The starting design is a 121-residue nanobody modelled against a bacterial VWA domain-containing protein.

Target sequence: MAGQGMGEYCVDIVMCIDATGSMAPIIDEVKKNAISFYEKFIESMEENDKEVETLRIKVIAFRDYGCDSEPMIESQFFTLPEGNDEFRAFVNGIEAKGGGDTPENALEAIALALKSDWTTGGAKRRHVILVFSDAPALPLGARASSSSYPSGMPADIAQLGAWWEATDQTLGSNYQAKAGRLVAFVPNAEPWTELQAWNRYWPAFSPAGTGLPDVDIQSAIDLVVGSF

Starting nanobody: QVQLVESGGGMVQPGGSLRLSCAASGFSLSNYMMSWVRRAPGKGPEWVSVINPAGTSKSYADSVEGRFTISRDNAKNTLYLQMNSLKPEDTALYYCARIEWTAGGSLKYYWGQGTQVTVSS

This is the structural model for those sequences.
């Protein structure tokens, strides 16, 4: 519905997916919905009387810098719907492997997401980080001695929080705090509980001891849109 | 037994204010995202506002932004909606809702009974 609103949304979503073996159902759900993702997103926005000018999606598949040859796999932004096939191809290349309930480098994935080439266009912008994980996260820097560990990571969760609020210039990207939304499908465990001190953080905590074997992509989209 | 009980509705003139409360029992409010949803006569449900478990993040429908404030007092197990500058189009039955992620992979809403807000001159 084209209403008399303030303009159209330019939405960037960075999807951070824990790519361990227990996350296979979630990776499969994303694969199955990659082509229809744009349409589902537009429908959810329209149900909330919001118009979309652009939708871009980027994927970061994360594991453990200390254990894996592919601890962090990052795509570019795909502009949807034109980039639907490229988005699907990237997700199809993600293997769900490794230990299920061991902590992973999820906080580094969030840091890398913040460093993305976020849109500065449009009347309204949303810089969305969408996280799927069934485990606690390793503390920032716990794997800093690994040869694959990237330079320029925040030192601790307090500095990552300053990046999230765009008050620490070491971030160096065009991320805008007012546009930022962190939406997380994660266990009720550290550090996901500690992040509740952050503004614009929307955790959907999984029940204790159940893992996160399934995700309904429509529910994820609806929570993202509801955070706007 | 999980319960959500809304209160604070009533009749008010345009431009007036009301404060809605939602008393939760049978669970800890602090573990959940909470929402206000309204249903105007002859219309389907309309999302009004949502607040994260800690109360540090809040989001509003465009139609109420700047006029309504969602808040929570987790120690009292209570959710609030402060409604200022009320308009006739705000007339509705207002529901408190608990949002939870289920083991089946869906978000679910658990609803209260609602409290009626009527804005008329």
């Amino acid at each position: 519905m084209a209403g008399q609103g303030m303009g159209e949304y330019c939405v960037d979503i960075v999807m951070c997916i824990d790519a361990t073996g227990s996350m296979a159902p979630i990776i499969d759900e994303v694969k199955k919905n990659a082509i229809s993702f744009y349409e589902k997103f537009i429908e959810s926005m329209e149900e909330n009387d919001k118009e979309v000018e652009t939708l871009r999606i980027k994927v970061i598949a994360f594991r453990d810098y200390g254990c894996d040859s592919e601890p962090m796999i990052e795509s570019q932004f795909f502009t949807l719907p034109e980039g639907n096939d490229e988005f699907r191809a990237f997700v199809n290349g993600i293997e769900a492997k490794g230990g299920g309930d061991t902590p992973e480098n999820a906080l580094e994935a969030i840091a890398l997401a913040l460093k993305s080439d976020w849109t500065t266009g449009g009347a309204k912008r949303r810089h969305v980080i969408l996280v799927f994980s069934d485990a606690p996260a390793l503390p920032l820097g716990a794997r800093a001695s690994s040869s694959s560990y990237p330079s320029g990571m925040p030192a601790d969760i307090a500095q990552l929080g300053a990046w999230w609020e765009a008050t620490d210039q070491t971030l160096g990207s065009n991320y805008q705090a007012k546009a930022g939304r962190l939406v997380a499908f994660v266990p009720n465990a550290e550090p996901w509980t500690e992040l509740q001190a952050w503004n614009r953080y929307w955790p959907a905590f999984s029940p204790a001891g159940t893992g996160l074997p399934d995700v309904d992509i429509q529910s994820a989209i609806d929570l993202v849109v509801g955070s706007f | 037994q999980v319960q959500l009980v809304e209160s604070g509705g009533g009749m008010v003139q345009p431009g007036g204010s009301l404060r809605l409360s939602c008393a939760a029992s049978g669970f800890s409010l602090s573990n959940y995202m909470m929402s206000w949803v309204r249903r105007a006569p002859g219309k389907g449900p309309e999302w009004v506002s949502v607040i994260n478990p800690a109360g540090t993040s809040k989001s509003y429908a465009d139609s109420v932004e700047g006029r309504f404030t969602i808040s929570r007092d987790n120690a009292k197990n209570t959710l609030y909606l402060q409604m200022n500058s009320l308009k006739p189009e705000d007339t509705a039955l207002y529901y408190c809702a608990r949002i939870e992620w289920t083991a089946g992979g869906s978000l679910k809403y658990y609803w209260g009974q609602g409290t009626q807000v009527t804005v008329s001159s």

Numbering runs sequentially along each chain, not by an antibody scheme. The structures and every effect on binding come from computational prediction, not measurement.

The nanobody's CDR2 loop lies along a target strand, with Val50, Asn52, Ser57 and Ser59 gathered around target Trp202. Met33 of CDR1 rests on target Pro203, Ala204 and Leu223. In CDR3, Trp101 covers a largely nonpolar patch around target Phe185, while Gly105 and Leu107 meet target Asp216 and Ser219, respectively. Each variant is built on the best design so far, called the parent.

Problem. Can I order P53Q without worrying about losing binding?

Solution. Yes, binding is predicted to improve. Pro53 in CDR2 simply rests against target Pro203. Gln53 keeps that contact, hydrogen-bonds to the Pro203 backbone and reaches target Phe205. Glutamine offers a hydrogen-bond donor that proline lacks, which probably suits this stretch of exposed backbone. P53Q is carried forward.

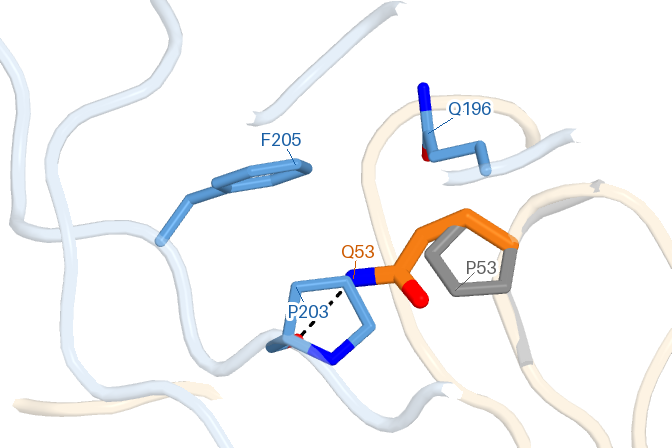
P53Q, with the old side chain in gray, the new one in orange, and target Gln196, Pro203 and Phe205 in blue. These views use one predicted model apiece and draw its polar contacts as dashes; some don't hold up in repeat predictions, and the text doesn't count them.

Problem. What verdict would you give S106G for binding the target?

Solution. Neutral; predicted binding is about flat. Ser106 in CDR3 only grazes target Asp216 and Ser219, and glycine is similarly peripheral. A few contacts appear elsewhere without a net benefit, and the parent stays.

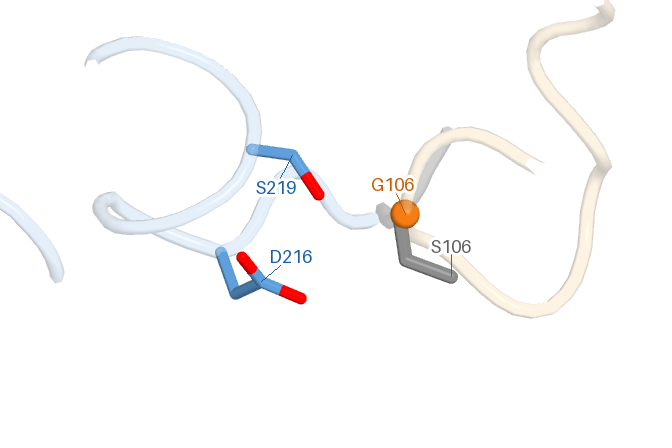
S106G beside target Asp216 and Ser219.

Problem. Would M33V, A54T and W101Y together be a step backward for this binder?

Solution. Yes, predicted binding worsens sharply, and the variant cannot be placed reliably. In the parent, Met33 touches target Trp202, Ala204 and Leu223, Ala54 touches target Gln196, and Trp101 spans target Phe185, Phe205 and Val215, among others. Shrinking two nonpolar side chains may remove too much packing, but no single substitution can be blamed. None is kept.

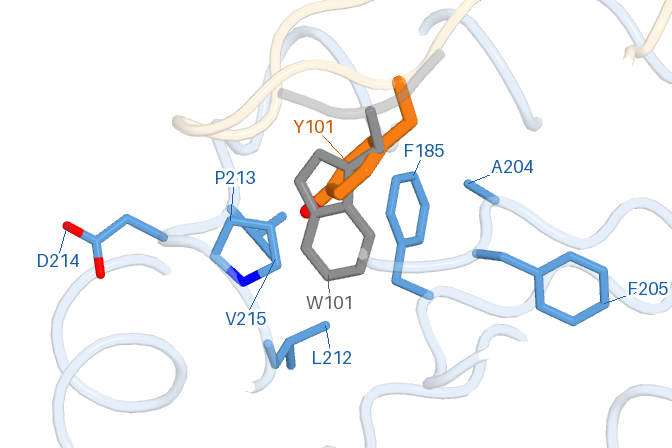
W101Y among target Phe185, Ala204, Phe205 and Val215.

Problem. What happens to binding if we go with W101L?

Solution. It is predicted to improve. Leu101 retains target Phe185, Ala204, Pro213 and Val215, while giving up Phe205, Ser206 and a hydrogen bond to the Asp214 backbone. Binder Ser106 gains a hydrogen bond to target Asp216. A compact aliphatic side chain may fill this patch while letting CDR3 settle more comfortably. W101L joins the parent.

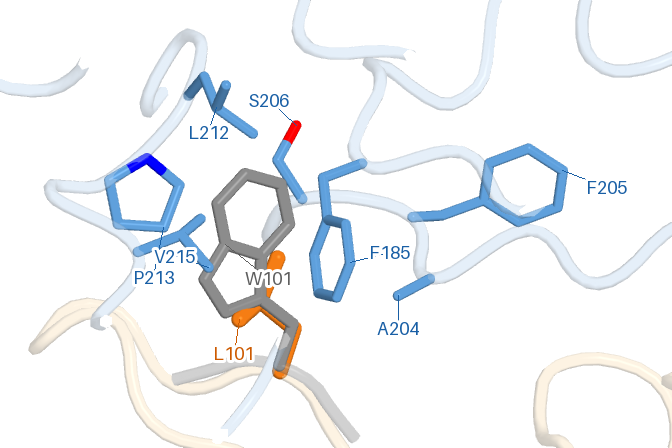
W101L among target Phe185, Ala204, Pro213 and Val215.

Problem. A basic question: what does L107N do to affinity for the target?

Solution. It greatly reduces predicted affinity. Leu107 in CDR3 lies against target Ser219 and Leu223, and its backbone hydrogen-bonds to Ser219. Asn107 merely brushes this helix, and binder Met33 and Leu101 also lose contacts. A polar amide seems a poor replacement for leucine's nonpolar surface, so leucine stays.

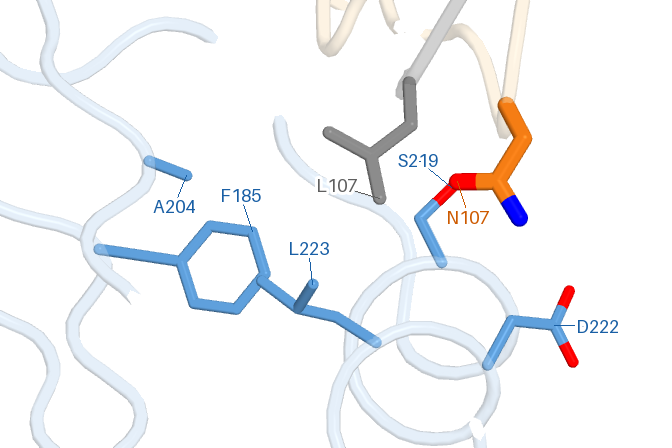
L107N near target Ser219, Asp222 and Leu223.

Problem. Can I order K58F without putting binding at risk?

Solution. Yes, binding is expected to hold steady. Both lysine and phenylalanine at this CDR2 position only skim target Trp202, which probably explains why such different chemistry matters so little. The parent is unchanged.

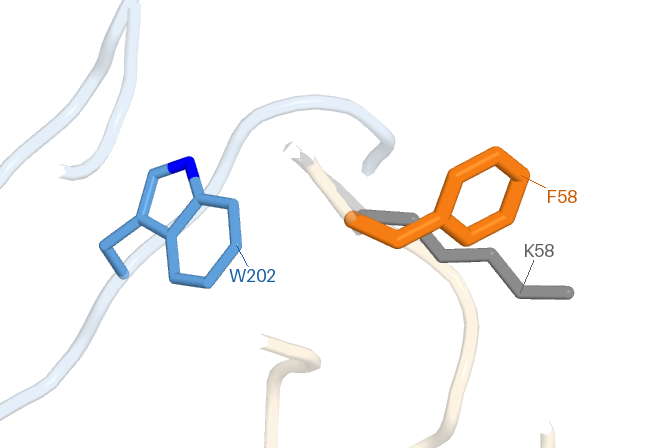
K58F near target Trp202.

Problem. What verdict would you give V50Y?

Solution. Unfavourable; predicted binding falls steeply. Val50 in CDR2 sits directly against target Trp202, whereas the tyrosine variant has no dependable binding pose. There is probably too little room for a large ring. Valine stays.

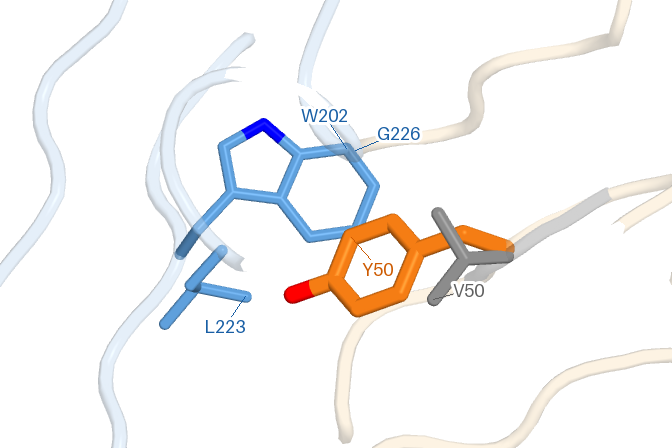
V50Y overlaid on the parent's pose, with target Trp202, Leu223 and Gly226.

Problem. Would combining M33W, V50W and L107Y set this binder back?

Solution. Yes, modelled binding is far worse, although all three rings find contacts. Trp33 hydrogen-bonds to the backbone of target Pro203, Trp50 meets target Trp202 and Gly226, and Tyr107 hydrogen-bonds to target Asp222. However, binder positions 33 and 101 lose target Ala204, and position 107 loses target Leu223. The combined bulk may spoil a close fit that new hydrogen bonds cannot replace. The variant is dropped.

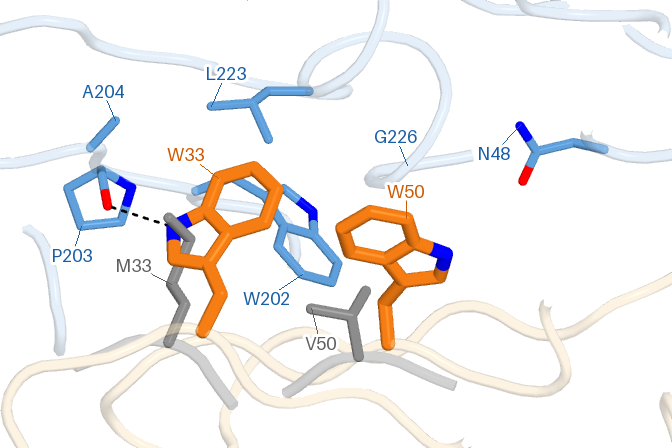
M33W and V50W around target Trp202, Pro203, Leu223 and Gly226.

Problem. What happens to binding with N52L?

Solution. It is predicted to get much weaker, and no trustworthy pose emerges. Asn52 in CDR2 touches target Trp202 and hydrogen-bonds to the backbone of target Tyr201. Leucine is similar in size but its side chain cannot make that bond, suggesting that the amide matters. Asparagine is retained.

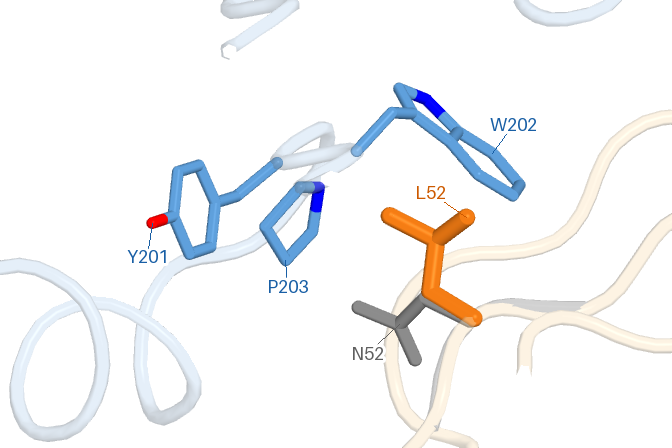
N52L overlaid on the parent's pose, with target Tyr201, Trp202 and Pro203.

Problem. What do S57I, G105R and S106E together do to affinity?

Solution. They reduce predicted affinity severely, leaving no reliable placement. In the parent, Ser57 hydrogen-bonds to the backbone of target Arg200 and Tyr201, while Gly105 and Ser106 bond to target Asp216. Isoleucine removes a hydroxyl, arginine adds bulk, and glutamate could repel the aspartate. Any of these might contribute, and the set is discarded.

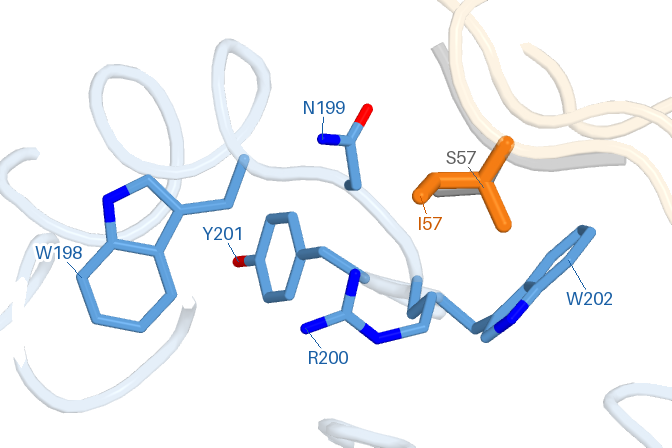
S57I overlaid on the parent's pose, with target Arg200, Tyr201 and Trp202.

Problem. Can I order A54V without worrying about binding?

Solution. Yes, binding is expected to improve. In the current parent, Ala54 of CDR2 hardly reaches target Gln196, whereas valine packs against it. Its two extra carbons plausibly close a small gap. A54V is carried forward.

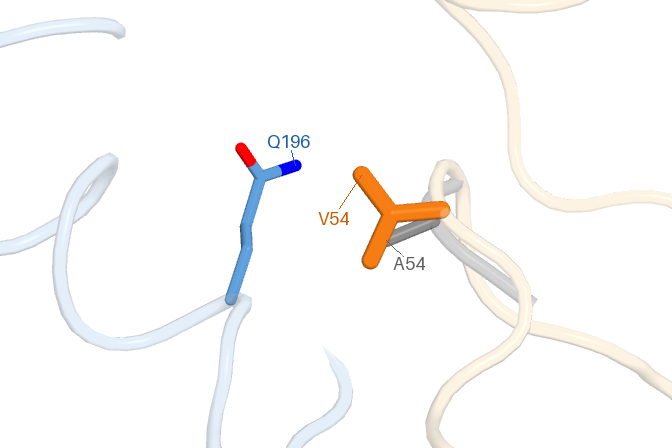
A54V beside target Gln196.

Problem. What is the verdict on G104S?

Solution. Neutral; computed binding is essentially level. Gly104 in CDR3 grazes target Asp214, and serine only brushes Asp214 and Pro213. Binder Ser59 loses a hydrogen bond to target Ser227 at no evident cost. The parent stays.

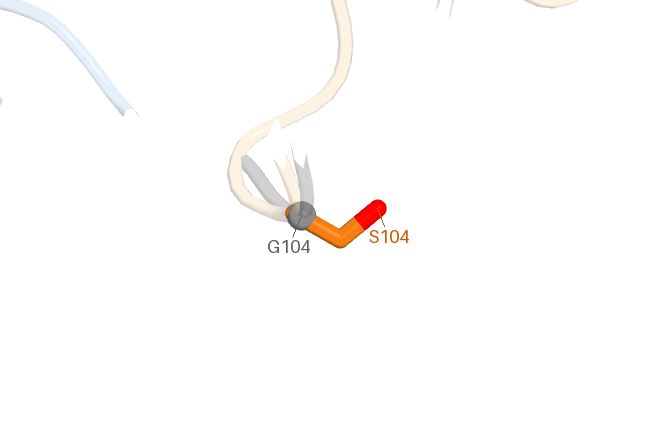
G104S, with no target residue close enough to be drawn.

Problem. Would S106R be a step backward?

Solution. No, the prediction is more like standing still. Arg106 replaces serine's hydrogen bond to target Asp216 with packing and a salt bridge. The cost of ordering and desolvating a long, charged side chain may offset that attraction. The parent is again unchanged.

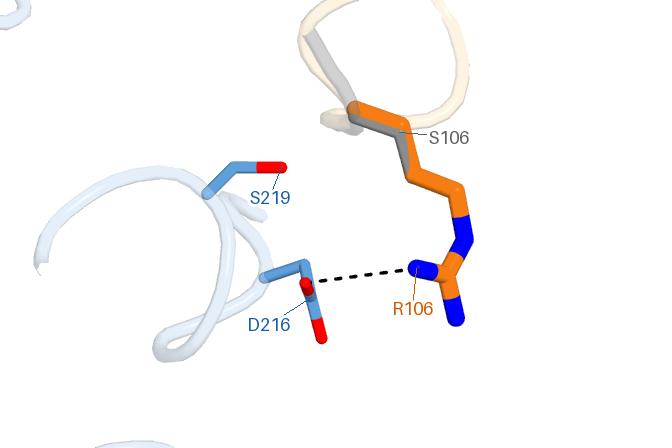
S106R beside target Asp216 and Ser219.

Problem. What happens if we go with S59R, S106A and L107F?

Solution. Predicted binding gets much weaker. Arg59 in CDR2 loses serine's contact with target Trp202 and its hydrogen bonds to the backbone of target Ser227 and Phe228, and it brings positive charge near target Lys50. Ala106 gives up the bond to target Asp216, while Phe107 adds packing on target Phe185 and Ala204. Repulsion and lost hydrogen bonds are plausible causes, but the effects cannot be separated. None is kept.

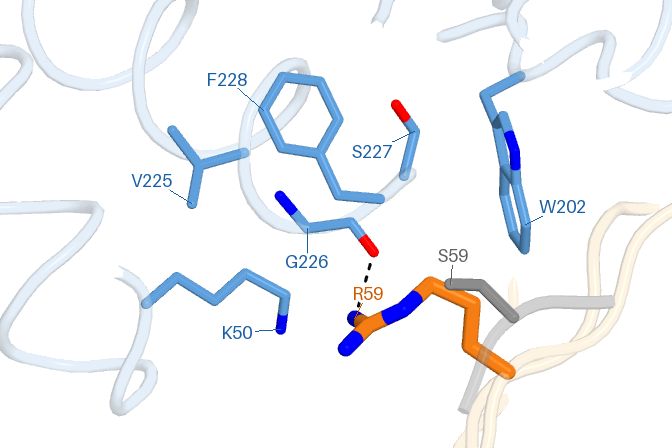
S59R among target Lys50, Trp202, Gly226, Ser227 and Phe228.

Problem. Put simply, what does A103W do to affinity?

Solution. It lowers predicted affinity sharply. Ala103 in CDR3 scarcely meets the target, while tryptophan lies against target Ser206, Pro207 and Val215. New hydrogen bonds form nearby, but binder Gly105 loses its backbone pairing with target Asp216, and binder Met33 loses target Ala204. The ring appears to gain contacts by displacing the loop. Alanine stays.

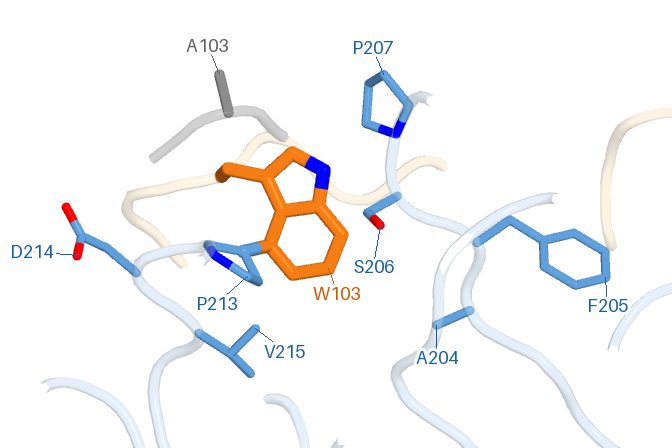
A103W near target Ser206, Pro207 and Val215.

Problem. Can I order G105R without fear of losing binding?

Solution. No, binding is predicted to drop a long way. The backbone hydrogen bond from this CDR3 position shifts from target Asp216 to Asp214, and binder Leu101 loses target Ala204 and Pro213. Glycine's small size and flexibility probably permit the parent's loop alignment, and it is retained.

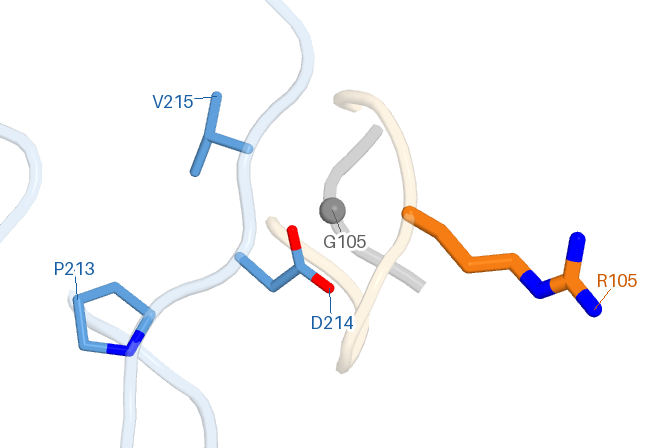
G105R beside target Pro213, Asp214 and Val215.

Problem. What verdict would you give G104S, S106R and K108E together?

Solution. Favourable; predicted binding goes up. Ser104 remains peripheral, Arg106 packs against target Asp216 where serine made a hydrogen bond, and CDR3 position 108 has no steady target contact before or after. Binder Leu101 trades target Pro213 and Val215 for Phe205 and Ser206, and binder Gln53 regains packing on Phe205. G104S and S106R were each neutral alone, which points to K108E or the combination, though the contacts do not explain how. All three are kept.

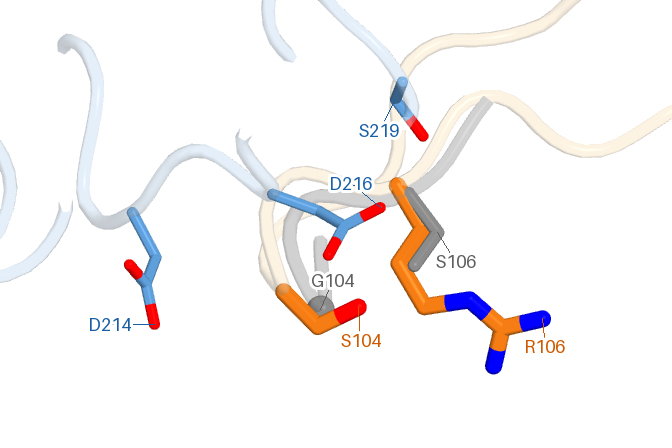
S106R and G104S near target Asp214, Asp216 and Ser219.

The best design carries P53Q, A54V, W101L, G104S, S106R and K108E. Its interface is confidently modelled, and it is predicted to bind far better than the start.

Final nanobody: QVQLVESGGGMVQPGGSLRLSCAASGFSLSNYMMSWVRRAPGKGPEWVSVINQVGTSKSYADSVEGRFTISRDNAKNTLYLQMNSLKPEDTALYYCARIELTASGRLEYYWGQGTQVTVSS

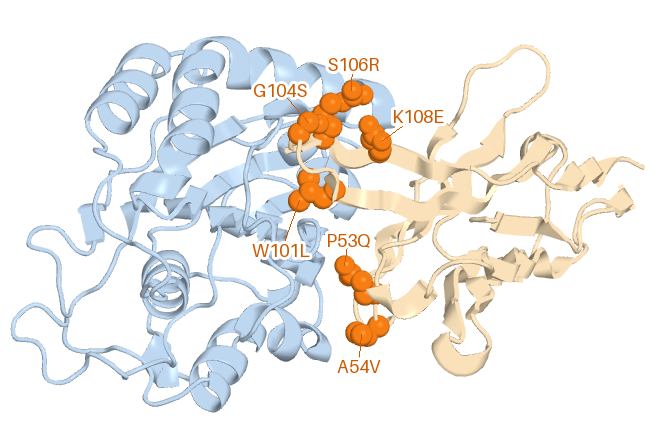
The final complex, with the target in pale blue, the binder in pale orange and the side chains that differ from the start as orange spheres.

Around target Trp202, the predictions favour compact binder side chains: nonpolar Met33 and Val50 for packing, and polar Asn52, Thr56, Ser57 and Ser59 for hydrogen bonds to the target backbone. Of these, only positions 50 and 52 were tested alone. Next to them, a hydrogen-bond donor at 53 and a small branched side chain at 54 are preferred.

Toward target Phe185 and Leu223, the predictions favour leucines at binder positions 101 and 107, with Gly105 pairing to the backbone of target Asp216. Binder positions 58, 104 and 106 are more tolerant, and Glu108 is supported only alongside Ser104 and Arg106. The changes to avoid are bulky side chains at 50, 103 and 105, a nonpolar replacement at 52, a small polar one at 107 and, more tentatively, positive charge near target Lys50.